# Changing a nanobody against a phage repressor protein

The target is a phage repressor protein, or possibly one domain of it: MVVNTQKLKGKIVEKNTTQENVAKLCGMDRTTFYRKMKKGGDDFTIGEIHSMVSGIPLTKDEAMEIFF

The starting nanobody, numbered sequentially along its chain, is: DVQLVESGGGLVQAGGSLRVSCAASGRTISDWLVGWFRQAPGKEREFVAAITIRLDLIYYADSVKGRFTISRDSAKNTVYLQMNSLKPEDTAVYYCAAKDKYISIRMTPNDPSAYWGQGTQVTVSS

Predicted starting complex, target first:
Amino acid sequence: MVVNTQKLKGKIVEKNTTQENVAKLCGMDRTTFYRKMKKGGDDFTIGEIHSMVSGIPLTKDEAMEIFF
Amino acid sequence: DVQLVESGGGLVQAGGSLRVSCAASGRTISDWLVGWFRQAPGKEREFVAAITIRLDLIYYADSVKGRFTISRDSAKNTVYLQMNSLKPEDTAVYYCAAKDKYISIRMTPNDPSAYWGQGTQVTVSS
């Protein structure tokens, strides 16, 4: 199970938001979000993924493609 | 703090079906990630399937895709694994693992950050 960080970046741009705004949705600063992205996204918590799906937003299919 | 109990294992002929359950007590798992793993004798524990309870995001190992279905019943605080078209190669002890929302999404076979059940034996005869 590997997070598709490139697809996540693409969705962030497509939904007219930023990694900084997404970090806020997840309750973290942008430096922490960037670091988790650089590490391949494996460090994102279940709760952070819930926040991204609801707040970006992502459809269920998009979330499956990115996180699963 | 949370206890996981698997049940429903047994002996079944190849081609048959079986449903195993993972019942959680102590805490509600509605925001959690729950996975099934299995371990055959002399082999490493391997991932089978996982579900995020709140969002119903589901992932299967390639070896079981199309044959197994993971699901949940949030009211019963329980996760199920429906196993169809069983093969002798599916013989193993099946374990459930659960990770609360503060833990990473990564699912690993012996994750020390997860709560683990005791396992239930599934035996598929040819």
């Amino acid at each position: 199970m590997v997070v598709n960080t490139q697809k996540l970046k693409g969705k962030i741009v497509e939904k007219n938001t930023t990694q900084e705004n997404v970090a806020k949705l997840c309750g973290m600063d942008r430096t922490t979000f960037y670091r988790k992205m650089k590490k391949g996204g494996d460090d994102f918590t279940i709760g952070e993924i819930h926040s991204m799906v609801s707040g970006i937003p992502l459809t269920k299919d998009e979330a499956m493609e990115i996180f699963f | 703090d949370v206890q996981l109990v698997e049940s429903g294992g047994g002996l079944v002929q190849a081609g048959g079906s079986l449903r195993v359950s993972c019942a959680a007590s102590g805490r509600t798992i509605s925001d959690w990630l729950v996975g099934w793993f299995r371990q055959a004798p002399g082999k490493e524990r391997e991932f089978v399937a996982a579900i995020t309870i709140r969002l119903d995001l589901i992932y299967y190992a390639d070896s079981v895709k199309g044959r197994f279905t993971i699901s949940r019943d949030s009211a019963k605080n329980t996760v199920y694994l429906q196993m169809n078209s069983l093969k002798p190669e599916d013989t193993a002890v099946y374990y459930c693992a659960a990770k609360d929302k503060y833990i990473s999404i990564r699912m690993t076979p012996n994750d020390p950050s997860a709560y683990w059940g005791q396992g239930t034996q599934v035996t598929v005869s040819s």

All structures and outcomes here are computed predictions, and none comes from an experiment.

1. The binder's K101, in CDR3, makes backbone-to-backbone hydrogen bonds with the target's I46 and G47. Could you say whether K101E is a favourable change for binding? No, it is predicted to be unfavourable. E101 keeps the bond to G47 but loses the one to I46. Reversing the charge may shift the loop, though the contacts alone do not establish why the design suffers.

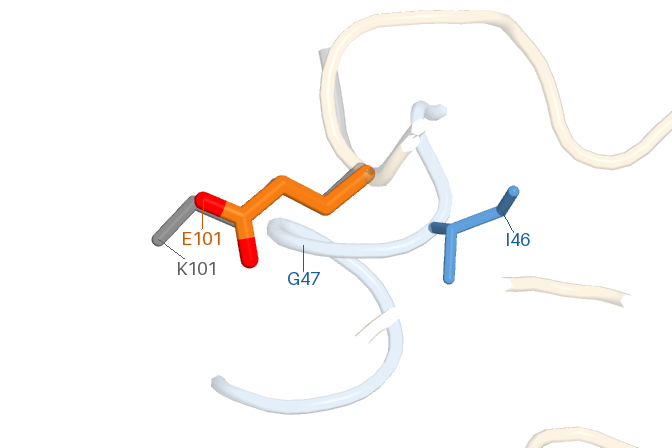
K101E beside the target's I46 and G47, with the old side chain in gray, the new one in orange and target residues in blue. Dashes in these pictures mark polar contacts in a single prediction; some don't hold up in repeat predictions, and the text doesn't count them.

2. In CDR1, L33 rests against the target's I46. Will the target be bound less tightly after L33K? Yes, less tightly, the prediction says. K33 still reaches I46, and the binder's S104 gains a hydrogen bond to the backbone of target D42. However, the binder's T52 and Y59 lose touch with target F68 and M1, respectively. The cost may lie in this wider loosening more than in the lysine itself.

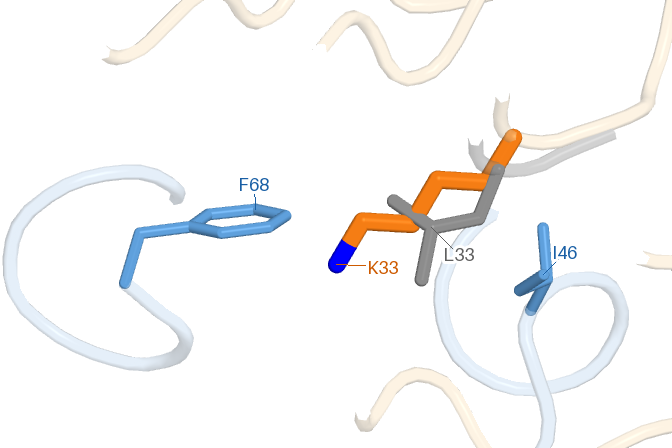
L33K, shown with target residues I46 and F68.

3. R106, in CDR3, lies against the target's D42. What is R106Q likely to do to binding? Likely nothing, so the working design remains the starting one. Q106 also touches D42, while packing against target K60 passes from the binder's L57 to its D56. The arginine has no salt bridge to give up, which may be why its charge is dispensable.

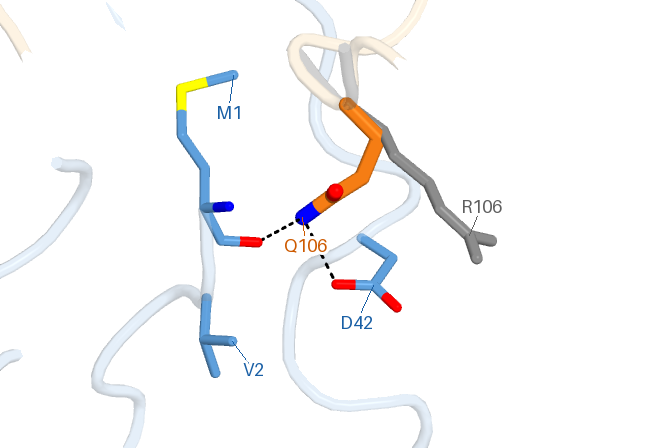
R106Q, shown with target residues M1, V2 and D42.

4. CDR2's L57 nestles among the target's K60, A63, M64 and F68. Which direction does the predicted affinity move with L57V? Downward. The variant cannot be placed on the target with confidence, so its contacts are unknown. Valine is shorter and branches closer to the backbone, and it plausibly fails to fill this largely hydrophobic patch.

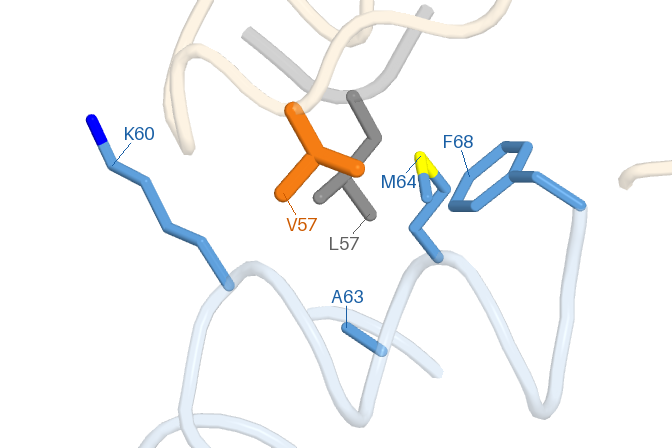
L57V, shown with target residues K60, A63, M64 and F68.

5. I103, in CDR3, hydrogen-bonds through its backbone to the backbone of target I46. Would you call I103S a gain, a loss or neutral for binding? A predicted gain, and it enters the working design. S103 makes the same bond, so the contacts do not explain the improvement. Perhaps a polar residue suits the loop better than a greasy, branched one with no target surface to pack against.

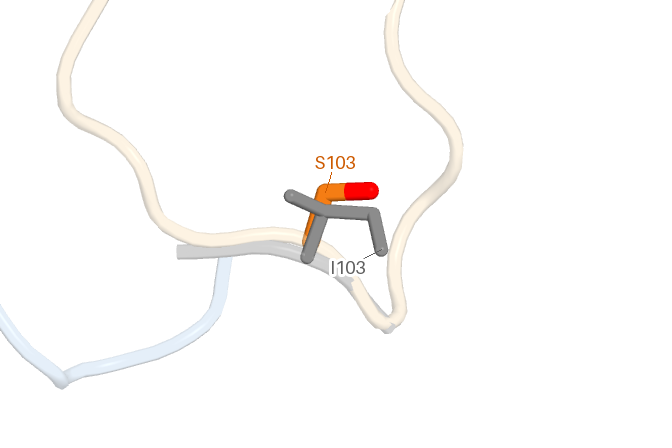
I103S, with no target residue near enough to be drawn.

6. Back in CDR2, L55 leans on the target's H50 and V53. Does L55F help, hurt or make no difference? It makes no appreciable difference to predicted binding, and leucine stays. F55 meets the same residues, suggesting that this helix surface has room for a ring but offers it little extra.

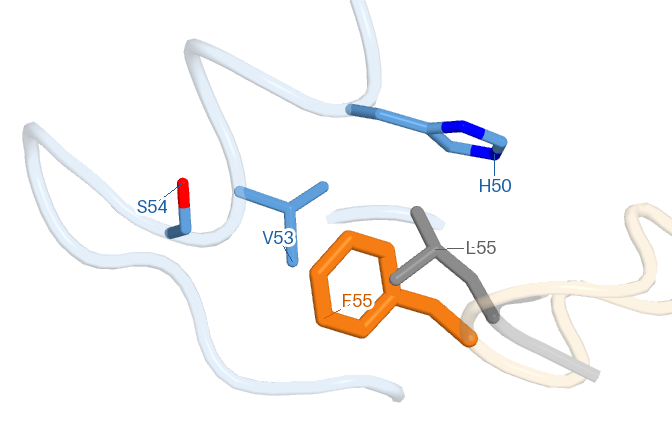
L55F, shown with target residues H50, V53 and S54.

7. The binder's L33 still touches target I46. With S103 now in place, might I ask whether L33K is favourable? It is predicted to be neither favourable nor harmful, and is not kept. K33 contacts I46, presumably through its hydrocarbon stem. The binder's T52 again loses target F68, but this time Y59 does not lose M1, which may account for the different result.

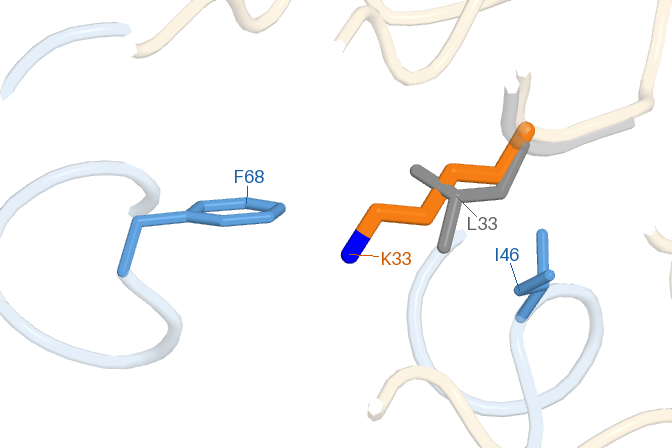
L33K in the design carrying S103, shown with target residues I46 and F68.

8. Y102, in CDR3, only grazes the target's T45. Will Y102F loosen the binder's hold? No, the modelled hold is about equally tight, and tyrosine stays. F102 is just as marginal a neighbour of T45, so the hydroxyl group appears to contribute little.

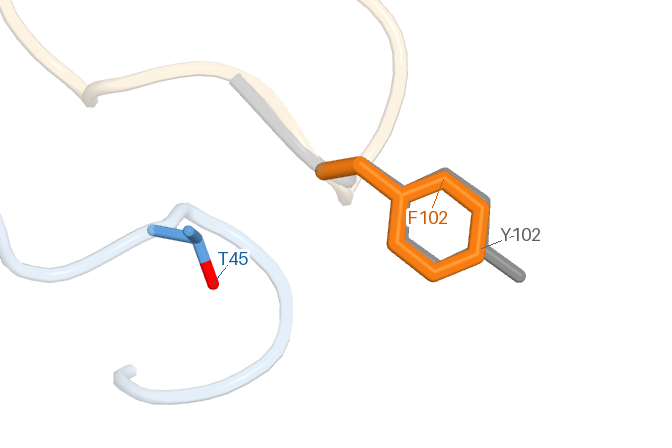
Y102F, shown with target residue T45.

9. T52, in CDR2, sits against the target's F68. What should we expect T52L to do to binding? Likely enhance it, and L52 joins S103 in the working design. The leucine packs against target I46 in place of F68. A longer, wholly nonpolar side chain probably fits this hydrophobic area better than a small one bearing a hydroxyl.

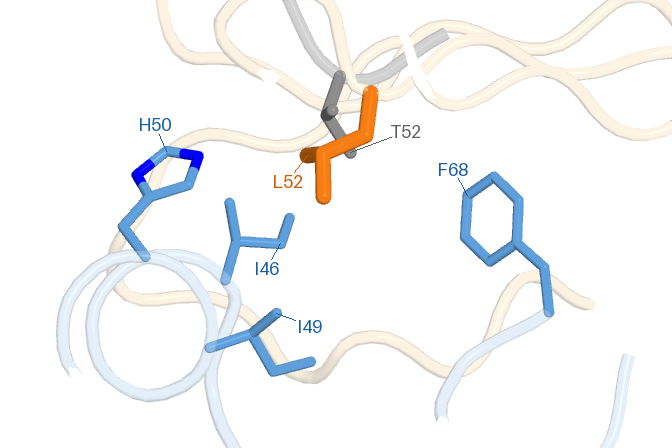
T52L, shown with target residues I46, I49, H50 and F68.

10. The binder's L55 continues to cover target H50 and V53. Which way does the computed affinity go with L55W? Essentially nowhere, so the change is left behind. W55 hydrogen-bonds to H50 and packs on the target's V53 and S54. The binder's D31 gains packing and a backbone hydrogen bond with H50, and its L52 moves from target I46 to H50. Meanwhile the binder's D56 loses its salt bridge and backbone hydrogen bond with target K60. The gains and losses seem to cancel.

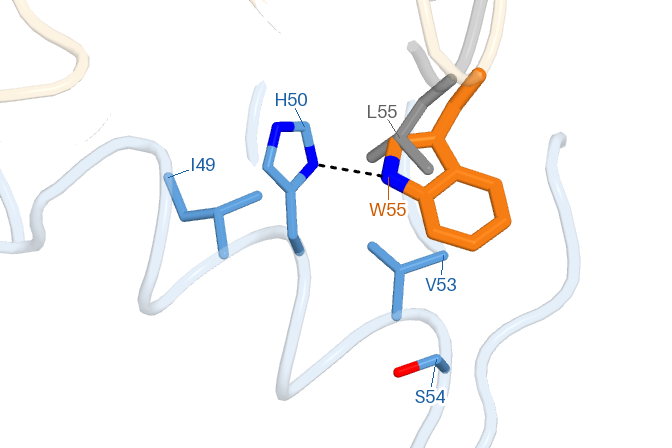
L55W, shown with target residues I49, H50, V53 and S54.

11. The binder's L52 presses on target I46. Is L52Y a gain, a loss or neutral? A large predicted loss. Y52 touches both I46 and H50 on the target, the binder's I105 picks up I46, and its S104 bonds to the backbone of target D42. These added contacts do not explain the fall. One possibility is that a rigid ring with a polar tip is too much for a space that suits leucine.

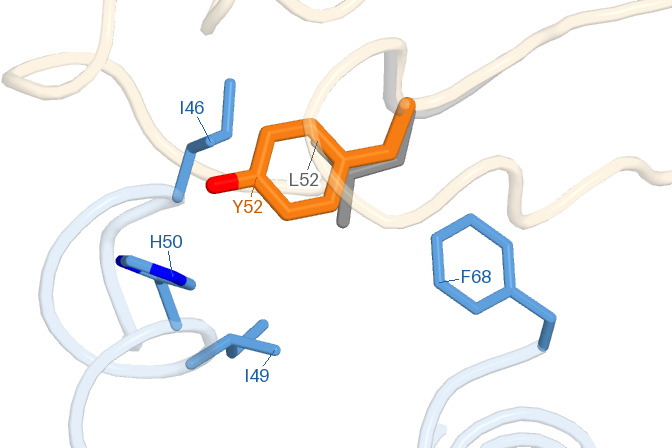
L52Y, shown with target residues I46, I49, H50 and F68.

12. The binder's S103 is joined, backbone to backbone, to target I46. How would you rate S103R: helpful, harmful or neutral? Neutral in the prediction, so serine stays. R103 preserves that hydrogen bond, although the binder's K101 loses its own to I46. Since arginine does about as well as serine, the earlier gain probably owes more to removing isoleucine than to making the residue small.

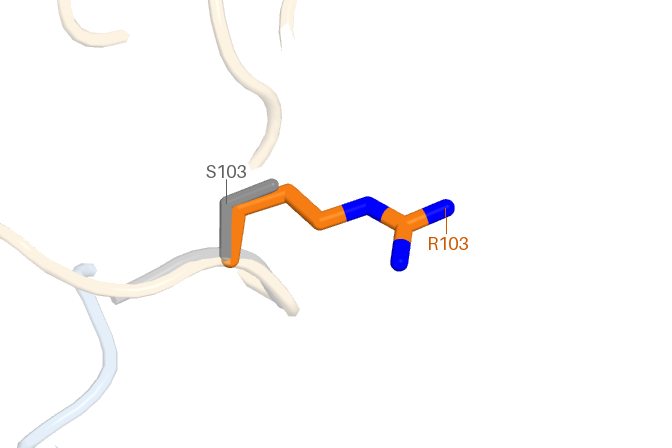
S103R, with no target residue near enough to be drawn.

13. Consider the binder's L55 again, against target H50 and V53. Could you tell me whether L55I favours binding? No, it is predicted to work against it. I55 keeps both partners and the binder's S104 bonds to the backbone of target D42, but the binder's I105 comes away from target F68. Leucine, phenylalanine and tryptophan all serve here, so isoleucine's branch next to the backbone may be what disturbs the fit.

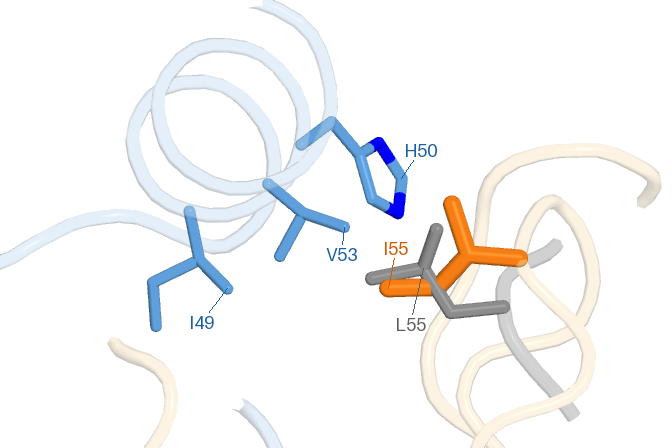
L55I, shown with target residues I49, H50 and V53.

14. The binder's K101 retains its backbone bonds to target I46 and G47. With L52 and S103 both present, is the target held less tightly after K101E? No, about as tightly, by the computation, and lysine stays. E101 again keeps only the bond to G47. The same bond disappears as in the first design, so its loss cannot be the whole explanation there. The improved design may simply tolerate the change better.

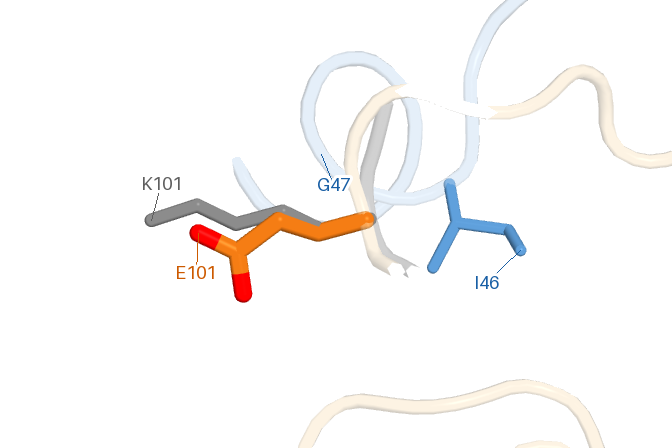
K101E in the design carrying L52 and S103, shown with target residues I46 and G47.

15. Y59, in CDR2, lies across the target's M1 and F68. What is the likely effect of Y59M on binding? Likely none, and the working design keeps tyrosine. M59 reaches both residues, which suggests that a flexible nonpolar chain can stand in for the ring.

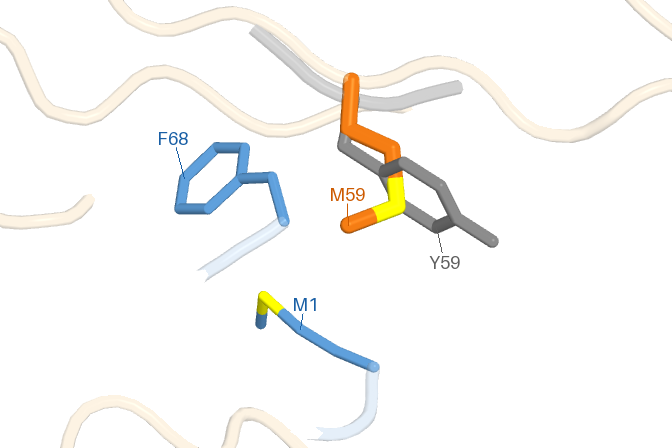
Y59M, shown with target residues M1 and F68.

16. S104, in CDR3, just brushes the target's D42, F44, T45 and I46. Where does S104D take the predicted affinity? It stays put, and so does the serine. D104 packs against target D43, and the binder's R106 gains a hydrogen bond to the backbone of target D42. That bond may offset any repulsion between the neighbouring acidic groups.

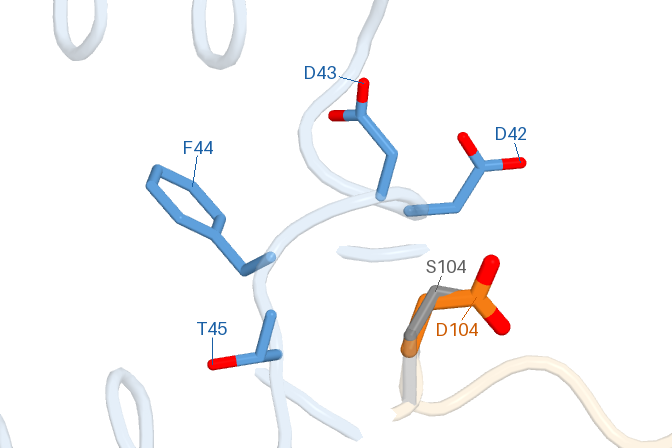
S104D, shown with target residues D42, D43, F44 and T45.

17. The binder's Y59 still spans target M1 and F68. Does Y59W count as a gain, a loss or neutral? A predicted loss. W59 keeps both contacts, and the binder's S104 bonds to the backbone of target D42. But the binder's L57 slips off target A63, and its K101 loses the backbone bond to target I46. Where tyrosine and methionine fit, the broader indole may nudge the binder out of position.

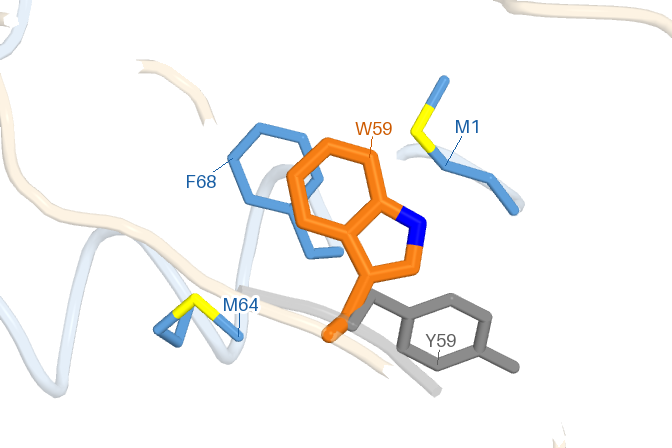
Y59W, shown with target residues M1, M64 and F68.

The best design carries T52L+I103S. It is predicted to bind far better than the starting nanobody, and its interface is modelled with confidence. Its sequence is: DVQLVESGGGLVQAGGSLRVSCAASGRTISDWLVGWFRQAPGKEREFVAAILIRLDLIYYADSVKGRFTISRDSAKNTVYLQMNSLKPEDTAVYYCAAKDKYSSIRMTPNDPSAYWGQGTQVTVSS

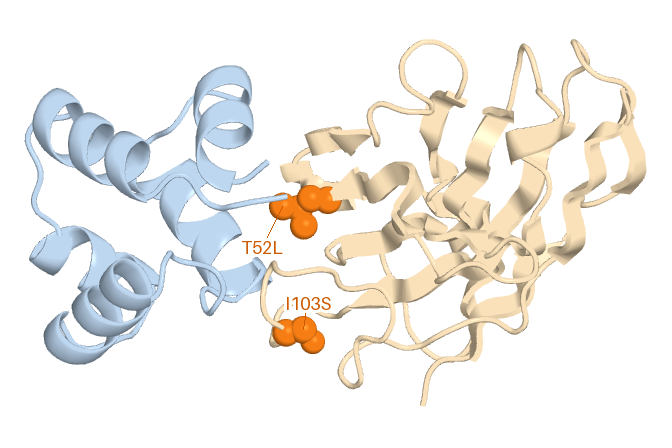
The whole final complex, with the target in pale blue, the binder in pale orange and the side chains changed by T52L+I103S as orange spheres.

So what does this target want from a binder? The predictions favor hydrophobic side chains of well-matched shape in CDR2: leucine at 52 against the target's I46, and leucine at 57 against its K60, A63, M64 and F68. Binder position 55, over target H50 and V53, accepts leucine, phenylalanine or tryptophan. Position 59, over target M1 and F68, accepts tyrosine or methionine. The modelled interface also includes a salt bridge from binder D56 to target K60 and packing from binder R54 to target H50, though neither binder residue is varied here.

CDR3 holds on largely through its backbone, with binder positions 101, 103 and 105 bonding to the target's F44, I46 and G47, while the I105 side chain packs on target I49 and F68. The predictions favor a polar residue at binder position 103 and show little preference among those tried at 102, 104 and 106. They argue against tyrosine at 52 above all, and also against isoleucine at 55 or 103, valine at 57 and tryptophan at 59. L33K and K101E hurt predicted binding in the starting design and are merely tolerated later, so the predictions favor judging each change in the design that will carry it.